Reading a nanobody interface on a bacterial acyl-carrier protein

The starting design is a 124-residue nanobody that sits across helices and loops of its target, a putative bacterial acyl-carrier protein.

Target sequence: MSQRFRPAVREFIAENFLFRADAEIADDQSLLESGVMDSTGVLELIAFLETSYGISIEDEEIIPQNLDSVDAMTNYLARKLPVAA

Starting nanobody: QVQLVESGGGLVQPGGSLRLSCAASGFDFGWAVMNWVRQPPGKGLEWVSAIDLGGRTTYYADSVEGRFTIIRDNDKKMVYLQMTSLKTEDTAVYYCARVNLLSFLRRPGRAVPEGQGTQVTVSS

In silico complex, binder last:
């Protein structure tokens, strides 16, 4: 599990999709199927990732494998922002 | 492979009702904005309706607002179009179509058919 991104991603989910900052979401739990996130939430998530990390998310990348869980997002960010070689 | 299979069309009199179905496979259905588009005889494609990822928000063309209802079932990967108060002007081949969320917001009504469609004919 990459620590580079998980704290910020979890904090965003808690503050923006949950009423409680201490709410727990499993790292592999689907955000959309769980009801934590809806269509507006996907837009807010994309904006958060692009602004916080200076990346551009392409339409083809808007898929559950990249965005639908804490694990998915941390892995996606690691692919978009590799450690300098 | 993406497949969209439309069904439920037929011949109906003005004022009648029909329910169209669309079976989807080969893509992340719950992550697509689903649409109905139609092609009247001798005319281009006309956007009809859309439904968001969770089914909470629906969109309709002015010409069908209040008469048509779009519904989705993400567990069964199905989209439906419940049509009531049908008019002769509703005669068309109806297609379902998919777009991702950003594409829909940038260009609403630009979803394109991927299936063969289902014919709806409204005639006396």
């Amino acid at each position: 599990m990459s620590q580079r991104f998980r704290p910020a991603v979890r904090e965003f989910i808690a503050e923006n999709f949950l009423f409680r900052a201490d709410a727990e979401i499993a790292d592999d739990q689907s955000l959309l199927e769980s009801g934590v996130m809806d269509s507006t939430g996907v837009l807010e998530l994309i904006a958060f990732l692009e602004t916080s990390y200076g990346i551009s998310i392409e339409d083809e990348e808007i898929i559950p494998q990249n965005l639908d869980s804490v694990d998915a997002m941390t892995n996606y960010l690691a692919r978009k922002l590799p450690v300098a070689a | 492979q993406v497949q969209l299979v439309e069904s439920g069309g037929g011949l109906v009199q003005p004022g009648g009702s029909l329910r169209l179905s669309c079976a989807a496979s080969g893509f992340d259905f719950g992550w697509a904005v689903m649409n109905w588009v139609r092609q009247p005889p001798g005319k281009g494609l006309e956007w009809v309706s859309a439904i968001d990822l969770g089914g909470r928000t629906t969109y309709y063309a002015d010409s069908v607002e209040g008469r048509f209802t779009i519904i989705r079932d993400n567990d069964k990967k199905m989209v439906y179009l419940q049509m009531t108060s049908l008019k002769t002007e509703d005669t068309a081949v109806y297609y379902c179509a998919r777009v991702n969320l950003l594409s829909f917001l940038r260009r609403p009504g630009r979803a394109v058919p991927e299936g063969q469609g289902t014919q709806v004919t409204v005639s006396s």

Residues are numbered sequentially along each chain, without an antibody scheme. The nanobody's Trp31 lies on a largely hydrophobic patch, while its Asp52 and Leu53 meet target Ser39. Its long third binding loop covers target Val42, Leu43 and Ile46 and reaches Asp59. All structures and binding effects here are computed, not measured.

Each trial mutates the baseline, the best design so far, and its mutations carry forward only if it scores higher.

Trial 1 makes R106L, replacing an arginine that forms a salt bridge with target Asp59. Computed binding goes down sharply. No reliable bound structure emerges, so the loss of a positive charge near an acidic surface is only a possible cause.

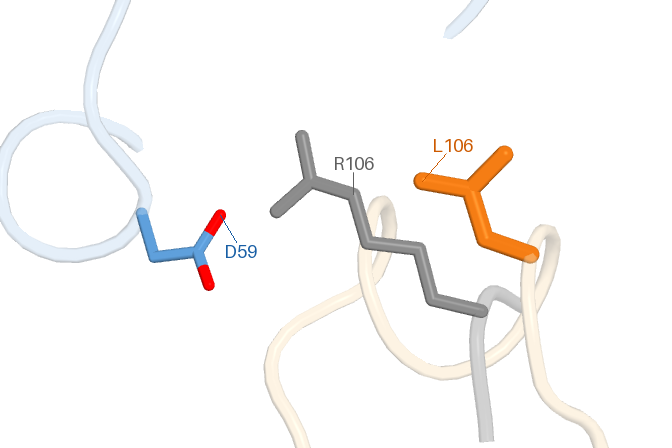
R106L near target Asp59, with the old side chain gray, the new one orange and target residues blue. Dashes in these pictures mark polar contacts in a single prediction; the discussion ignores those that don't recur across predictions.

Trial 2 makes L101I, where leucine rests against target Ser39, Val42 and Leu43. It scores about level with the baseline and is not kept. Isoleucine retains the Val42 and Leu43 contacts, and its loop neighbors gain packing, which may offset the loss of the nanobody's Arg106 salt bridge.

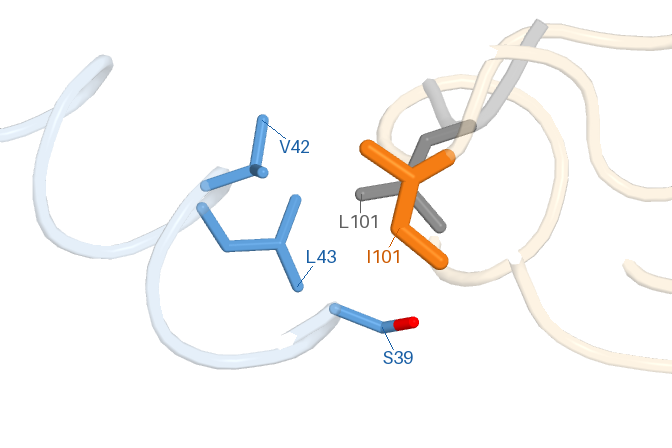
L101I beside target Ser39, Val42 and Leu43.

Trial 3, L102R, changes a leucine lying against target Ile46 and Ile62. Computed binding goes up, and this becomes the baseline. Arginine still touches Ile62, forms salt bridges with target Glu50 and Asp59, and hydrogen-bonds to the backbone of Ile57. Its long stem probably preserves some packing while its charged tip reaches acids that leucine cannot pair with.

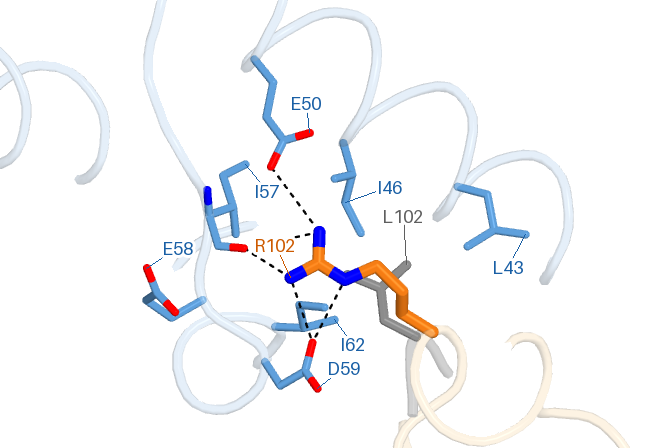
L102R among target Ile46, Glu50, Ile57, Asp59 and Ile62.

Trial 4 combines W31Y, N100H and L101I. The tryptophan spans target Leu32, Met37, Val42, Ile62, Ile63, Pro64, Leu67 and Asp68, the asparagine touches Asp59, and the leucine meets the Ser39 helix. The variant scores far below the baseline. Tyrosine misses Met37 and Asp68, and although histidine bonds to the Asp59 backbone, nanobody Leu53 and Ser103 lose their hydrogen bonds. The smaller ring may contribute, but the effects cannot be separated.

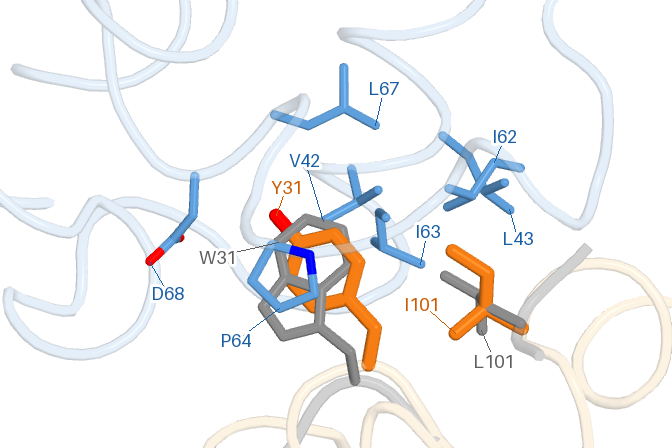
W31Y and L101I with target Val42, Leu43, Ile62, Pro64 and Leu67.

Trial 5 groups N100S, L101I and R110E. The first two positions touch target Asp59 and the Ser39 helix, respectively, and the third has no lasting contact. Computed binding is essentially unchanged, so the baseline stays. Serine only grazes target Asp59 and Ile62, isoleucine holds Val42 and Leu43, and glutamate remains off the interface. Opposing effects could be canceling.

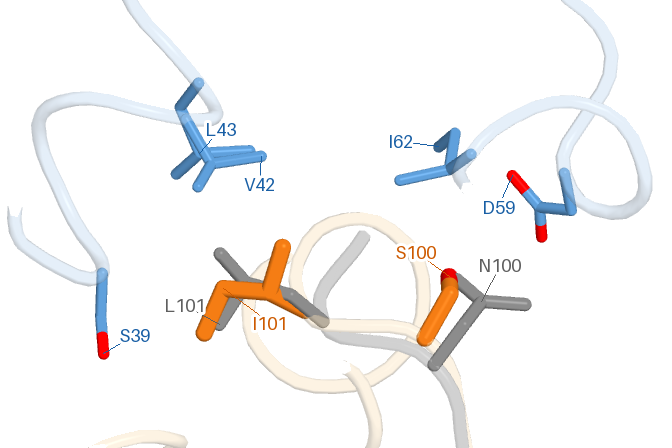
L101I and N100S near target Ser39, Val42, Leu43, Asp59 and Ile62.

Trial 6 makes L53Y, at a leucine that touches target Ser39 and hydrogen-bonds to it through its own backbone. It scores far below the baseline. The complex cannot be modeled with confidence, though a bulky ring may be hard to accommodate here.

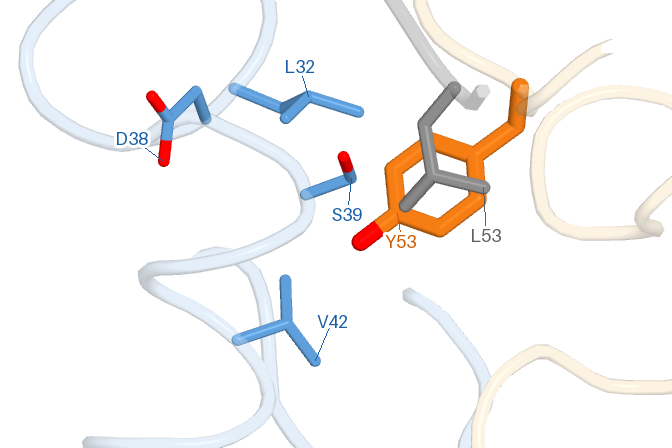
L53Y near target Leu32, Asp38, Ser39 and Val42.

Trial 7, W31M, replaces the tryptophan covering the target patch around Ile62 and Leu67. Computed binding goes down steeply, with no dependable placement for the nanobody. A flexible methionine probably cannot stand in for a broad, rigid ring system.

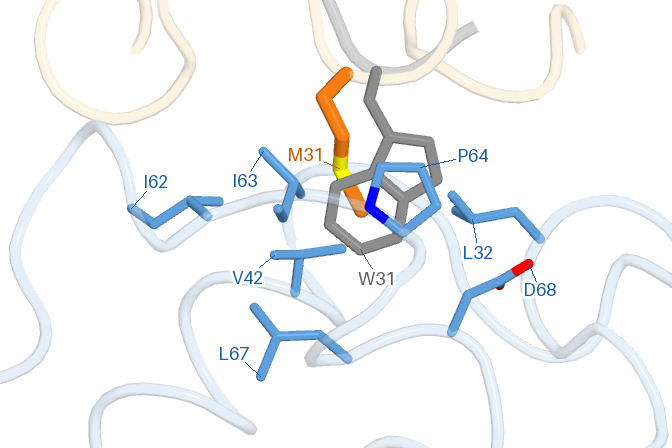
W31M with target Leu32, Val42, Ile62, Pro64 and Leu67.

Trial 8 combines D28Y, D52L and R56G. Nanobody Asp28 touches target Pro64, and Asp52 hydrogen-bonds to target Ser39. Its Arg56, initially paired with target Asp38, has no stable contact in this baseline. The combination scores far below the baseline. Tyrosine adds contacts with target Ile63 and Gln65, including a hydrogen bond to the latter, but leucine cannot bond to Ser39. That loss may explain part of the drop.

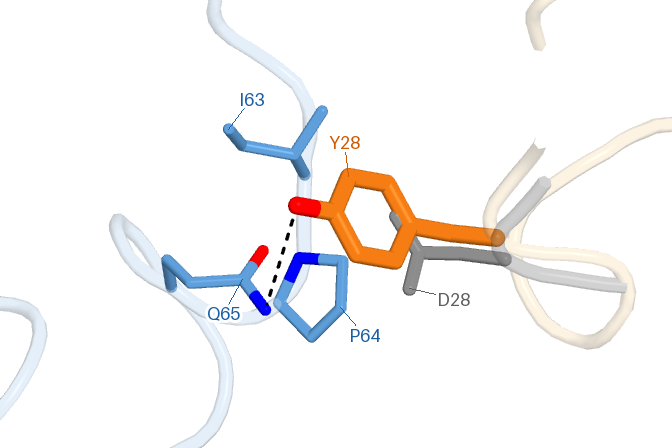
D28Y beside target Ile63, Pro64 and Gln65.

Trial 9 makes N100I, where asparagine leans on target Asp59. Computed binding goes down by a wide margin. Isoleucine touches the same residue, so the contacts offer little explanation, though a branched, nonpolar group may suit that acid poorly.

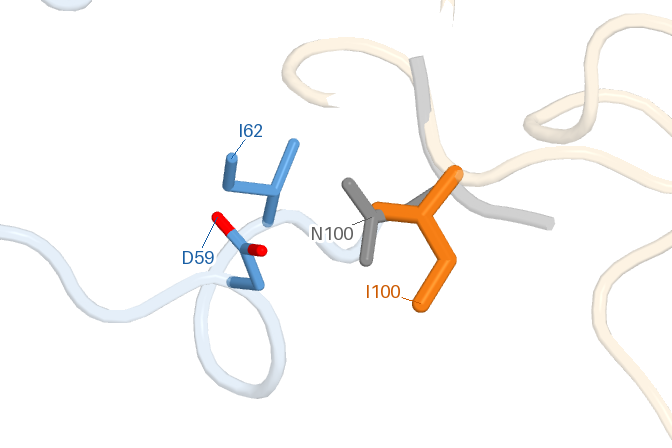
N100I near target Asp59 and Ile62.

Trial 10 applies L101I alone, again at the leucine against target Ser39, Val42 and Leu43. It scores above the baseline and is kept. Isoleucine holds Val42 and Leu43, nanobody Arg102 gains contact with Leu43, and nanobody Asn100 shifts from target Asp59 to Ile62. The same mutation was neutral in trial 2, so its benefit appears to depend on the neighboring arginine. The extra mutations in trial 5 may have masked it.

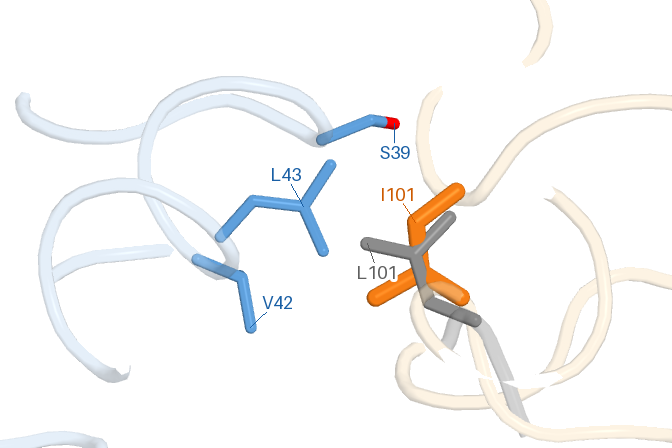
L101I against target Ser39, Val42 and Leu43.

Trial 11 isolates D52L, replacing the aspartate that hydrogen-bonds to target Ser39. Computed binding goes down. Leucine still touches Ser39, and nanobody Leu53 now reaches target Leu32, but this packing apparently does not repay the missing bond.

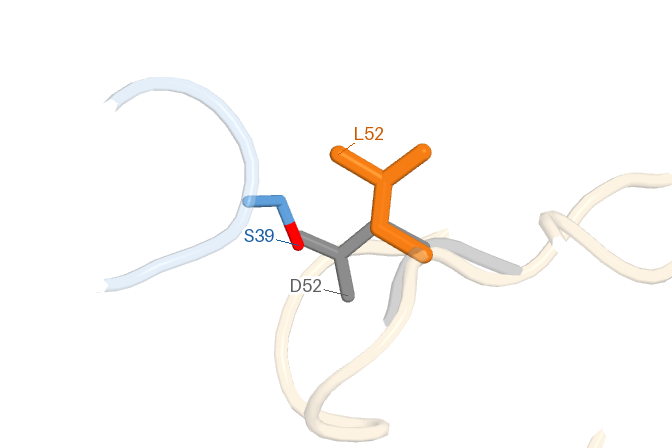
D52L beside target Ser39.

Trial 12, D28T, changes the aspartate resting on target Pro64. It scores far below the baseline. Threonine also touches Pro64, so the contacts leave this result unexplained.

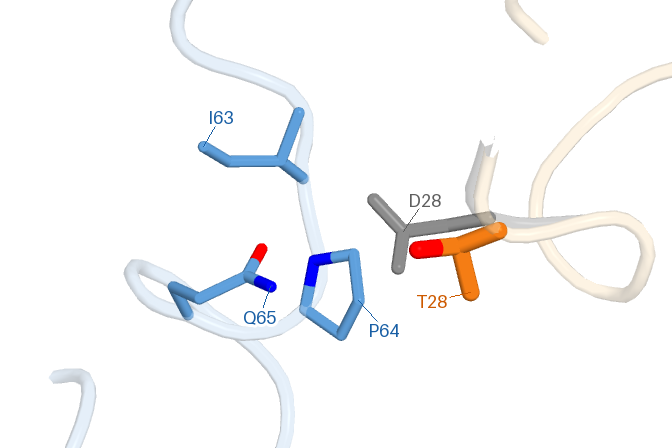
D28T near target Ile63, Pro64 and Gln65.

Trial 13 makes R102M, at the arginine linked to target Glu50, Asp59 and the Ile57 backbone. Computed binding goes down sharply. Methionine touches Asp59 and Ile62 but forms none of those polar links, and nanobody Leu53 loses its backbone bond. Together with trial 3, this suggests that the charged tip matters more than hydrophobic packing alone.

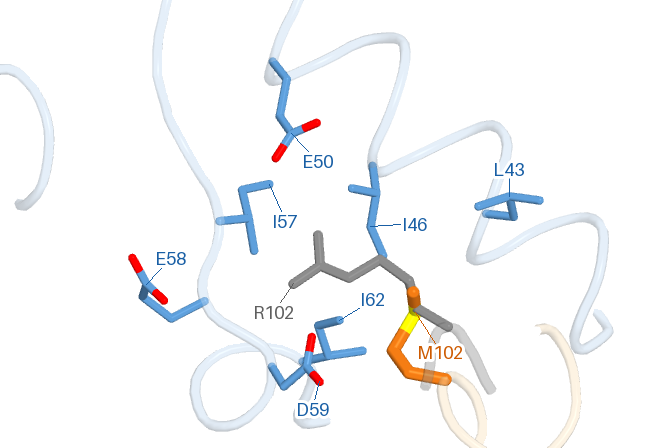
R102M among target Leu43, Glu50, Ile57, Asp59 and Ile62.

Trial 14 makes W31F, at the tryptophan whose broad footprint includes target Met37. It scores far below the baseline. Phenylalanine keeps every partner except Met37, which tyrosine also missed. An aromatic ring alone seems insufficient, and the patch probably needs tryptophan's larger surface.

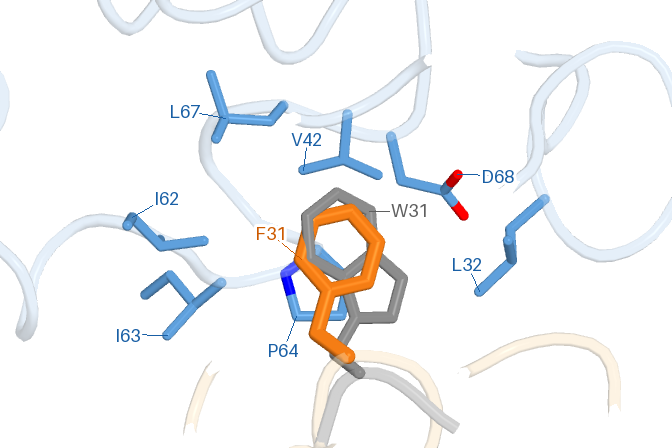
W31F with target Leu32, Val42, Ile62, Pro64 and Leu67.

Trial 15 combines W31F, I101F and R102M, changing the residues on the target's hydrophobic patch, its Val42 and Leu43, and its Glu50 and Asp59. Computed binding goes down heavily, and no trustworthy complex results. W31F and R102M were each costly alone, so little can be inferred about I101F.

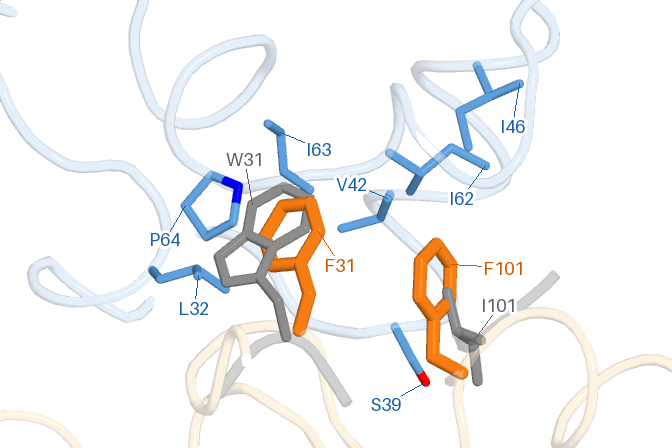
W31F and I101F near target Leu32, Ser39, Val42, Ile46 and Ile62.

Trial 16 brings together A32F, G54L and L105M. The alanine has no persistent target contact, the glycine just brushes target Ser39, and the leucine lies on target Leu43. The variant scores above the baseline, and all three mutations carry forward. The new Leu54 meets target Leu32 and Asp38, methionine keeps the Leu43 contact, and phenylalanine stays off the interface. Nanobody Ile101 also picks up target Ser39. Added packing at position 54 is a plausible contributor, but no mutation is tested separately.

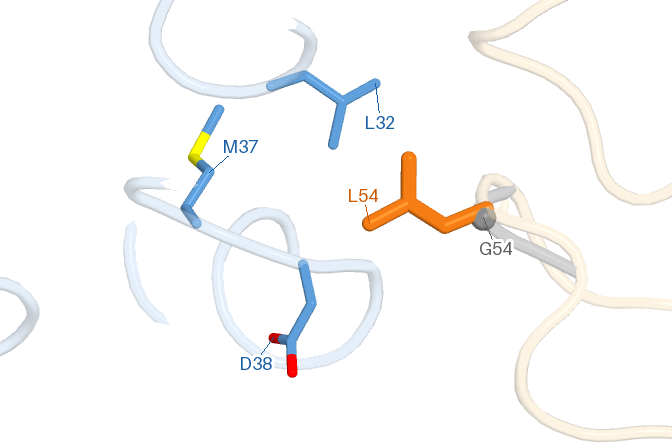
G54L beside target Leu32, Met37 and Asp38.

Trial 17 tries L53Y on this baseline, where the leucine's backbone still bonds to target Ser39. Computed binding goes down steeply. Tyrosine touches target Leu32, Ser39 and Val42, but the backbone bond disappears, as do the bonds from nanobody Asp52 to Ser39 and from nanobody Asn100 to target Asp59. The ring seems to gain contact by displacing polar partners.

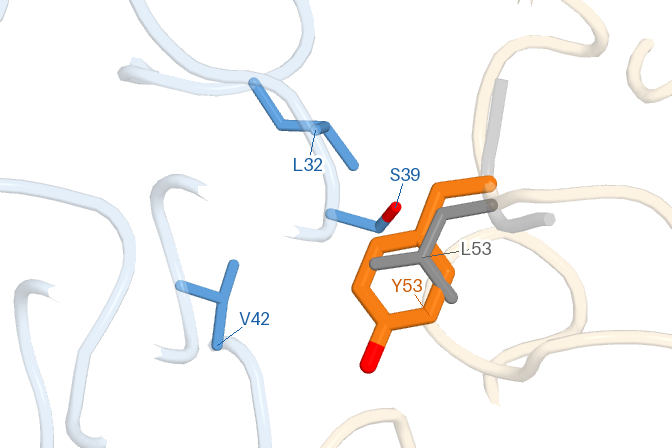
L53Y against target Leu32, Ser39 and Val42.

Trial 18 makes D52S, at the aspartate hydrogen-bonded to target Ser39. It scores below the baseline. Serine scarcely reaches that partner, suggesting that this position needs length as well as polarity.

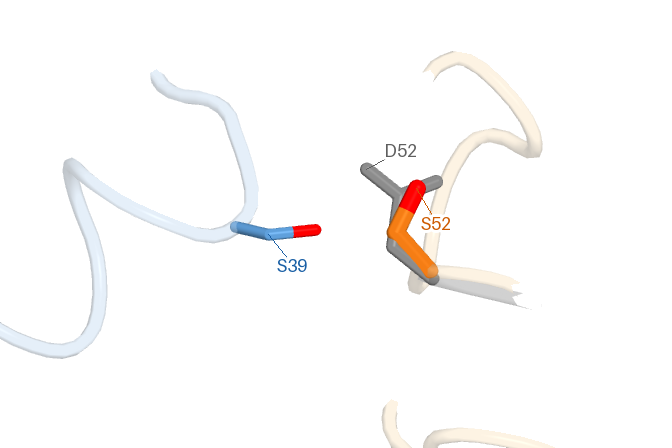
D52S beside target Ser39.

The best design comes from trial 16. It carries A32F, G54L, L101I, L102R and L105M, scores far above the start, and has a confidently predicted interface.

Final nanobody: QVQLVESGGGLVQPGGSLRLSCAASGFDFGWFVMNWVRQPPGKGLEWVSAIDLLGRTTYYADSVEGRFTIIRDNDKKMVYLQMTSLKTEDTAVYYCARVNIRSFMRRPGRAVPEGQGTQVTVSS

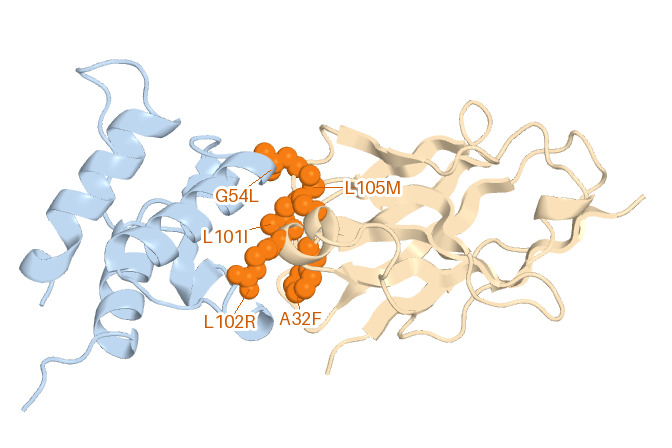
The whole final complex, with the target pale blue, the nanobody pale orange and side chains that differ from the start as orange spheres.

For this target, the predictions favor a binder with tryptophan at position 31 to cover the hydrophobic patch, and arginine at 102 to pair with target Glu50 and Asp59. They also favor holding target Ser39 through both the binder's Asp52 and its Leu53 backbone. Alongside Arg102, isoleucine at 101 suits target Val42 and Leu43, while binder Phe32, Leu54 and Met105 are supported only as a set.

The predictions argue against smaller side chains at binder position 31, tyrosine at 53, leucine or serine at 52, and the nonpolar replacements tried at 100, 102 and 106. They also prefer aspartate to threonine at 28, for unclear reasons. Extra packing is expected to help most when it leaves the hydrogen bonds to target Ser39 and the salt bridges from binder Arg102 intact.